# Reading the interface between a nanobody and VapC

The target is VapC, a ribonuclease from Pseudomonadota. Its site is a patch of helices and loops that mixes acidic, basic and aromatic side chains. All structures and outcomes here are computed, so read every effect on binding as a prediction, not a measurement.

Target sequence: MTTFLDTNVLVYAQGDGSKAEIARKAILDGGTISVQVLNECASVLRRKFHLEWDAVEAVVEDVCTALGAVRSLDVSTHTEALDLARTHGLNFYDALILASALQAGCEVVLTEDLQAGRRIAGLTIVNPFA

Starting nanobody: EVQLQASGGGFVQPGGSLRLSCAASGATDSIDLMGWFRQAPGKEREFVSAIFWEGGDTHYYADSVKGRFTISRDNSKNTVYLQMNSLRAEDTATYYCAWTPKGGRYDYEWYWGQGTQVTVSS

Structure prediction before any mutation:
Amino acid sequence: MTTFLDTNVLVYAQGDGSKAEIARKAILDGGTISVQVLNECASVLRRKFHLEWDAVEAVVEDVCTALGAVRSLDVSTHTEALDLARTHGLNFYDALILASALQAGCEVVLTEDLQAGRRIAGLTIVNPFA
Amino acid sequence: EVQLQASGGGFVQPGGSLRLSCAASGATDSIDLMGWFRQAPGKEREFVSAIFWEGGDTHYYADSVKGRFTISRDNSKNTVYLQMNSLRAEDTATYYCAWTPKGGRYDYEWYWGQGTQVTVSS
Repeated sequence: MTTFLDTNVLVYAQGDGSKAEIARKAILDGGTISVQVLNECASVLRRKFHLEWDAVEAVVEDVCTALGAVRSLDVSTHTEALDLARTHGLNFYDALILASALQAGCEVVLTEDLQAGRRIAGLTIVNPFA
Repeated sequence: EVQLQASGGGFVQPGGSLRLSCAASGATDSIDLMGWFRQAPGKEREFVSAIFWEGGDTHYYADSVKGRFTISRDNSKNTVYLQMNSLRAEDTATYYCAWTPKGGRYDYEWYWGQGTQVTVSS
């Protein structure tokens, strides 16, 4: 898998409309996520959309089933994120997503954020919703 | 700073319809989602629906309103609408328009405007 999916892809997939359809297709095409993406998705579903915990768990289960293995986070990932944040002027949590993508051997990160079209540390940032 | 003005509440019989409006002004370029919440007396405020302010038609509904309520947006008026059909007594509540900002991964807060009363009674 050479494509890493950012949190907003998972969140859009839970809605209706054109971005939701694009996001669901991106998930079906396959890709990599990290535990941080799952954490952020759960937080957004609870805090922005007020889903009950059973519904949040169901979403997480469905995503894990569709995408397979989810990358864990460790100190190595955290340390790389600090370096990326310093070197590229990134928000730390953005850098943590990118560090996970690099450690997974991904070439592309799908996201609506992070200035689409940019290359960061060899990753190509692609906005599939553009 | 974003200012929200909600309107369109009222009294309606069960099975009836109402359309709520929420006009946004001020720093509207900072808006990520616009949405509707409601609060019945003695209950917690609950999510009803949300729509992205820019870049498409992606939207969300609470299970309790799916198929009966429709959220929409008119960018020329900076306004979000909630069309409420097949209204039931349990839809009686104060309805709040709300917005959440564009931001980093840690900006999850909703900011509410003034409420408008919807009463569904025979």

Numbering is sequential along each chain, not an antibody scheme. At the start, the binder's CDR2 lies near target Y12 and K19, its framework covers target F49 and H50, and CDR3 reaches target K48 and the acidic group D6, E40 and D94. Each candidate is compared with the parent, the best design so far.

## 1. A50Q, T58S, Y108I

Q: What follows from A50Q and T58S in CDR2, with Y108I in CDR3?

A: The candidate ranks worse and is dropped. In the parent, A50 grazes target F49, T58 hydrogen-bonds to the target K19 backbone, and Y108 rests against target S43, V44, R47 and K48. The candidate cannot be placed reliably, so its contacts offer no explanation.

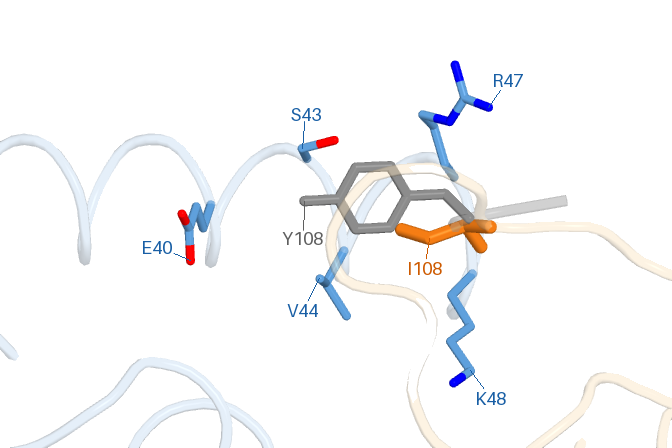
Y108I beside target S43, V44, R47 and K48, with the old side chain gray, the new one orange and target residues blue. Only one of the repeated predictions is pictured each time, with dashes for its possible hydrogen bonds; the text follows the consensus of the predictions, so the two can differ.

## 2. F52E, G104S, R105K

Q: How does F52E in CDR2 fare alongside G104S and R105K in CDR3?

A: This candidate ranks better and becomes the parent. Position 52 trades packing on target Y12 for a salt bridge to target K19, while T58 settles against Y12. Neither residue at 104 makes a lasting contact. R105 bridged target D6, E40 and D94, whereas K105 keeps only D94. The new charge pair may outweigh that loss, but no edit is isolated.

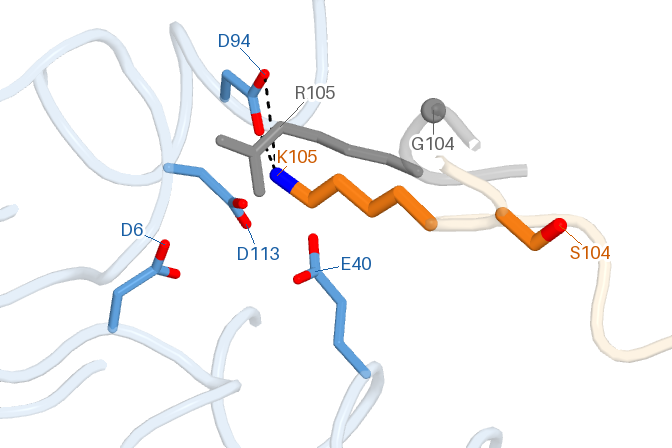
R105K and G104S near target D6, E40 and D94, with the old binder overlaid on the new pose.

## 3. T58L, D107G, E109T

Q: What about T58L in CDR2, with D107G and E109T in CDR3?

A: Together they are predicted to stabilize the complex, and all carry forward. L58 keeps threonine's contact with target Y12 and adds target K19, whose long hydrocarbon stem suits a nonpolar neighbor. E52 now packs against K19 too, though it sits near the like-charged target E112. Positions 107 and 109 have no steady contact before or after.

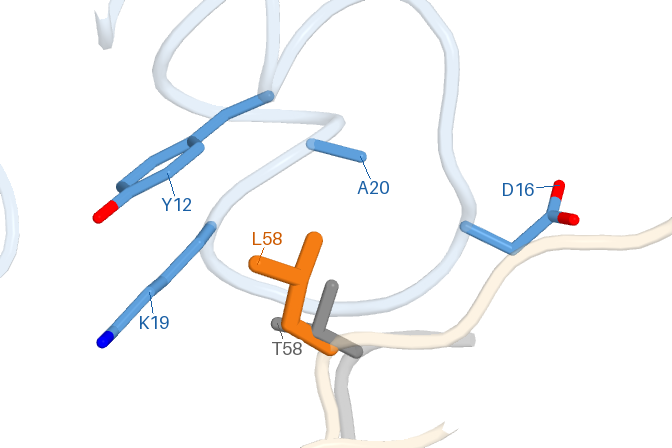
T58L among target Y12, D16, K19 and A20.

## 4. E52Q, L58M, Y106V

Q: How do E52Q and L58M in CDR2 combine with Y106V in CDR3?

A: They rank far worse, so the parent stays. Neutral Q52 loses the salt bridge to target K19. V106 gives up tyrosine's packing on target E40 and Y93 and its hydrogen bond to target N91. M58 extends to target G15, D16 and A20, but wider contact does not rescue the combination.

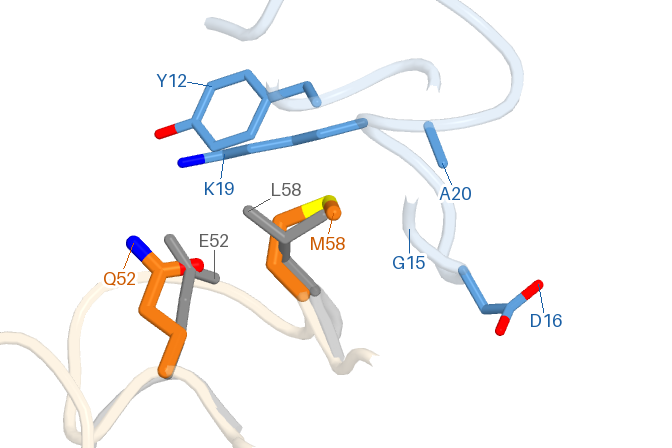
L58M and E52Q beside target Y12, G15, D16, K19 and A20.

## 5. Y108R

Q: What does Y108R do alone in CDR3?

A: The ranking is essentially unchanged, and the parent is kept. Y108 lay against target V44, R47 and K48, while arginine finds no steady partner. Binder K105 gains a salt bridge to target E40, which may compensate, or the tyrosine may simply contribute little.

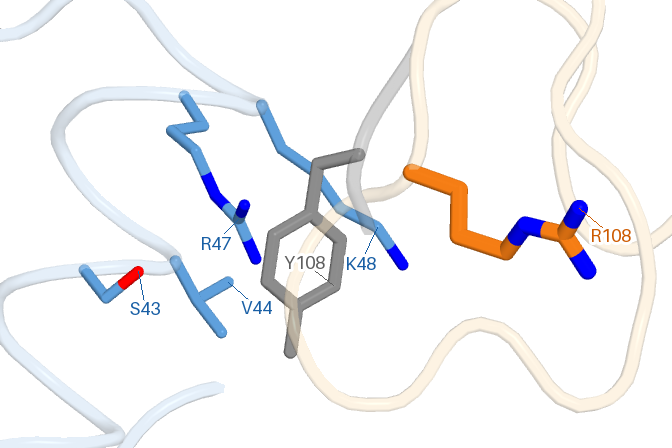
Y108R near target S43, V44, R47 and K48.

## 6. T100D

Q: What happens with T100D in CDR3?

A: It ranks better and gives the new parent. Threonine only brushed target K48; aspartate packs against it and forms a salt bridge, as binder D32 loses its own. Binder F47 also gains packing and a backbone hydrogen bond with target H50, and K105 bridges to target E40. Position 100 seems a better place from which to pair with K48.

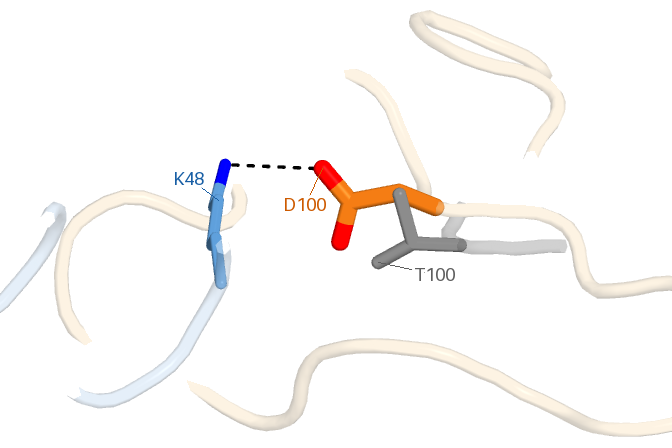
T100D next to target K48.

## 7. L33Q

Q: How does CDR1 respond to L33Q?

A: The edit is predicted to destabilize the complex and is discarded. Leucine packed against target F49, whereas glutamine hydrogen-bonds to target K48. Binder F47 also loses its hold on target H50. A polar bond appears to be a poor exchange for nonpolar contact with the aromatic ring.

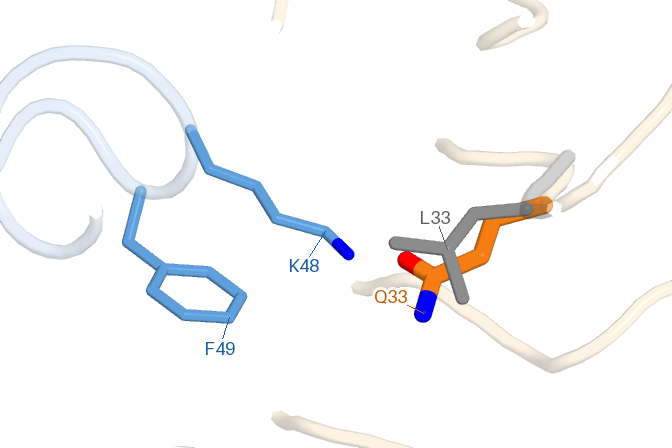
L33Q beside target K48 and F49.

## 8. D100Q

Q: Where does D100Q in CDR3 leave the design?

A: It ranks far worse, and D100 stays. Glutamine still packs against target K48 but cannot form a salt bridge. Binder contacts with target H50 and R47 also slip. Together with T100D, this suggests that negative charge matters here more than touch alone.

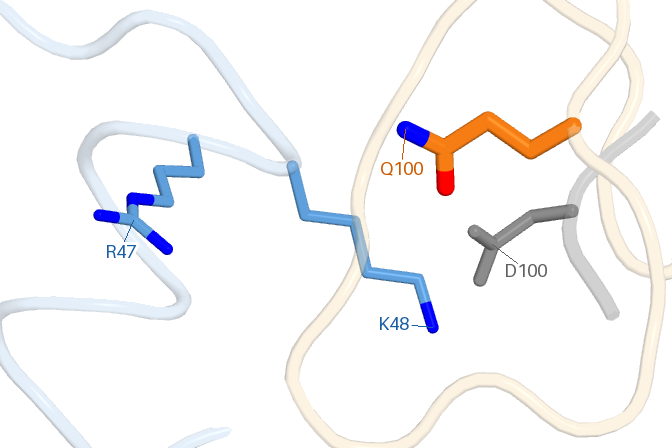
D100Q near target R47 and K48.

## 9. L58K

Q: What comes of L58K in CDR2?

A: The candidate ranks far worse and is set aside. Leucine sat against target Y12 and K19, and with lysine no dependable pose emerges. Repulsion from K19 is plausible, though there are no contacts to confirm it.

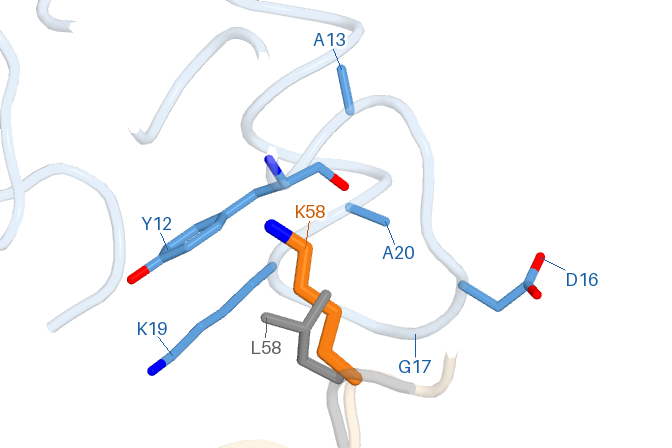
L58K near target Y12, D16 and K19, with the variant overlaid on the parent's pose.

## 10. L58T

Q: What if L58T restores the starting residue in CDR2?

A: A large destabilization is predicted, so L58 remains. Threonine still reaches target Y12 but not target K19, and binder F47 loses its hydrogen bond to target H50. This single edit supports a role for leucine in candidate 3, probably by spanning both Y12 and K19.

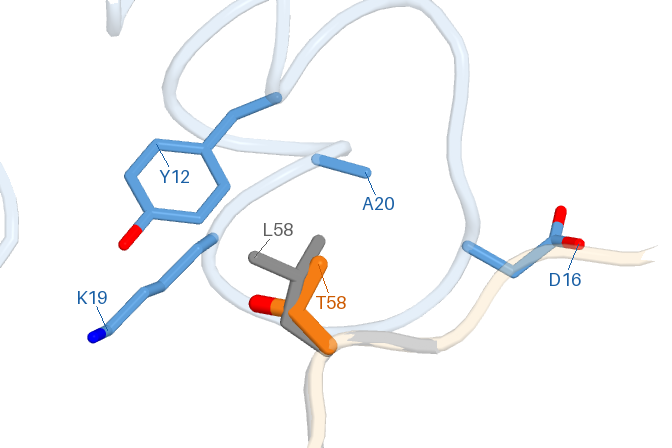
L58T among target Y12, D16, K19 and A20.

## 11. A50G, Y106R, T109S

Q: How does A50G in CDR2 do with Y106R and T109S in CDR3?

A: The set ranks worse and is not kept. R106 preserves packing on target E40 and Y93 and adds salt bridges to E40 and target D94. However, G50 loses alanine's light touch on target F49, S109 loosens threonine's packing on target K48, and binder L33 and F47 lose contact with target F49 and H50, respectively. These losses may outweigh the new charge pairs.

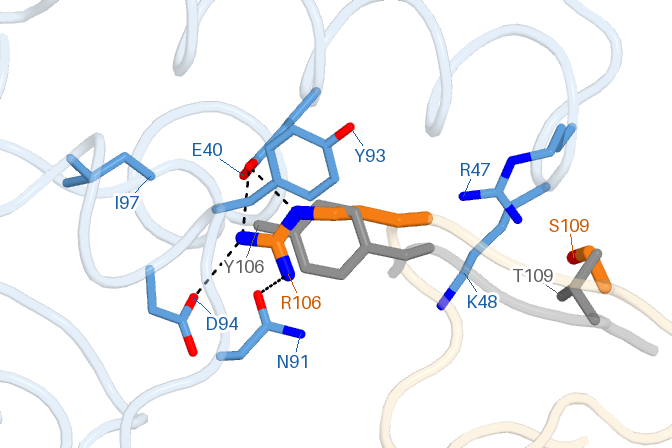
Y106R and T109S near target E40, K48, Y93 and D94.

## 12. K105H, Y106T, W110Y

Q: What results from K105H, Y106T and W110Y, all in CDR3?

A: They rank far worse, leaving the parent in place. Histidine, shorter and mostly uncharged, loses lysine's salt bridges to target D6 and E40. T106 leaves target E40 and Y93 for a backbone hydrogen bond with target S43. Y110 packs against target K48 but lacks tryptophan's hydrogen bond to its backbone. Any of these could contribute.

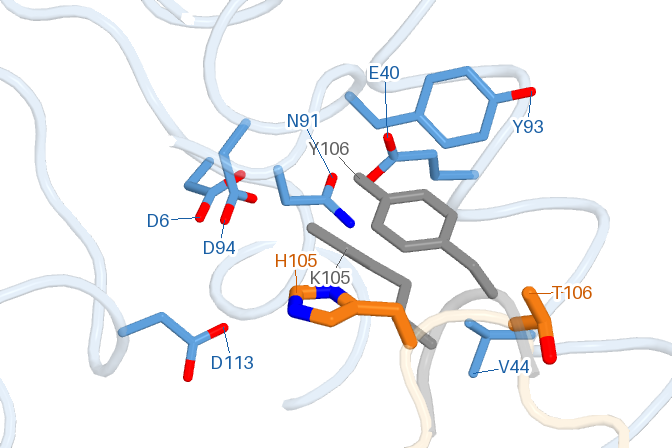
K105H and Y106T near target D6, E40, Y93 and D94.

## 13. L33V, H59L, W110L

Q: What do L33V in CDR1, H59L in CDR2 and W110L in CDR3 do together?

A: They are predicted to destabilize the complex greatly and are dropped. V33 no longer packs on target F49, and L110 loses the hydrogen bond to target K48. L59 retains histidine's packing and backbone pairing with target D16, so the other edits are likelier causes.

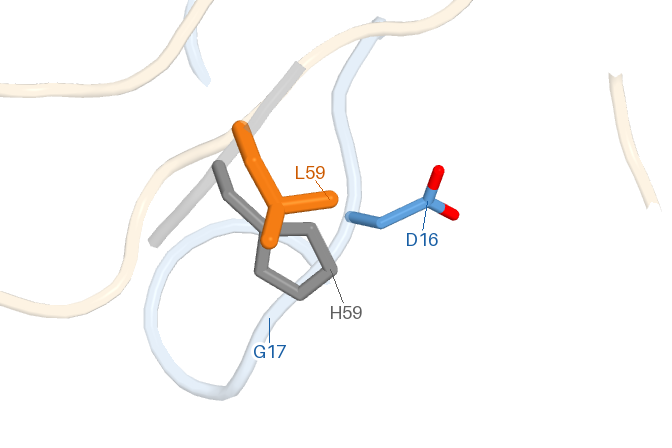
H59L beside target D16 and G17.

## 14. D100T, S104Y, Y106K

Q: How does CDR3 take D100T, S104Y and Y106K?

A: The result ranks far worse, and the parent holds. Target K48 loses its salt bridge from D100 and the hydrogen bond S104 makes in this parent, although binder D32 pairs with it again. Y104 only skims target E40. K106 finds no steady contact where tyrosine met target E40 and Y93, so positive charge alone seems insufficient there.

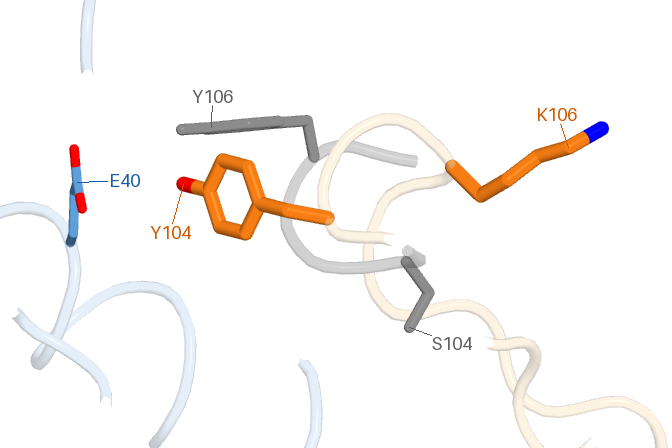
Y106K and S104Y near target E40, with the old binder overlaid on the new pose.

## 15. D100E, K105H, Y106N

Q: What is the effect of D100E, K105H and Y106N in CDR3?

A: This candidate ranks worse and is discarded. E100 keeps the salt bridge to target K48 but not the packing. H105 again lacks lysine's salt bridges, and N106 merely grazes target Y93. Weaker contact with the acidic patch is a likely cause, though the edits cannot be separated.

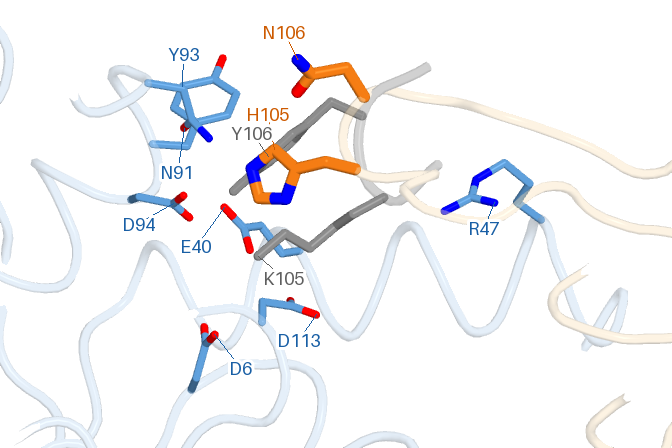
K105H and Y106N near target D6, E40, Y93 and D94.

## What this target wants

The best design is candidate 6, which carries F52E, T58L, T100D, G104S, R105K, D107G and E109T. It ranks far better than the start, and its predicted interface is confident.

Final sequence: EVQLQASGGGFVQPGGSLRLSCAASGATDSIDLMGWFRQAPGKEREFVSAIEWEGGDLHYYADSVKGRFTISRDNSKNTVYLQMNSLRAEDTATYYCAWDPKGSKYGYTWYWGQGTQVTVSS

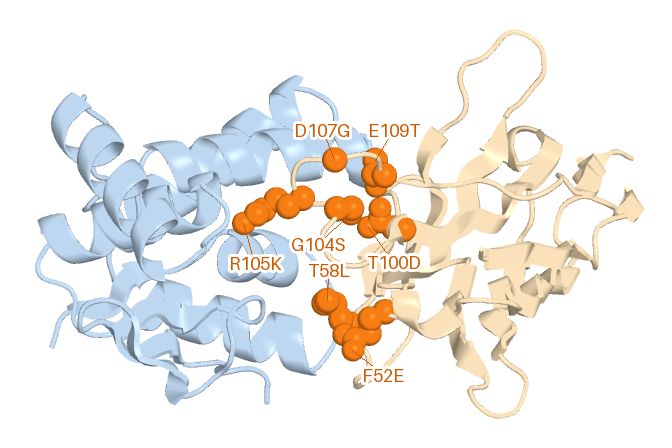
The final complex, with the target pale blue, the binder pale orange and side chains changed from the start as orange spheres.

Single edits give the clearest guidance. The predictions favor aspartate at binder position 100 to pair with target K48, leucine at 58 across target Y12 and K19, and leucine at 33 against target F49. They disfavor neutral residues at 100, lysine or threonine at 58, and glutamine at 33. Position 108 tolerates arginine.

Combined edits point, less firmly, to glutamate at 52 for target K19, lysine at 105 for target D6 and E40, tyrosine at 106 against target E40 and Y93, and tryptophan at 110 for the target K48 backbone. Binder F37, F47 and Y60, never edited, complete the modeled interface around target F49 and H50. Overall, the predictions favor opposite charges backed by nonpolar packing, and argue against adding polar contacts at that packing's expense.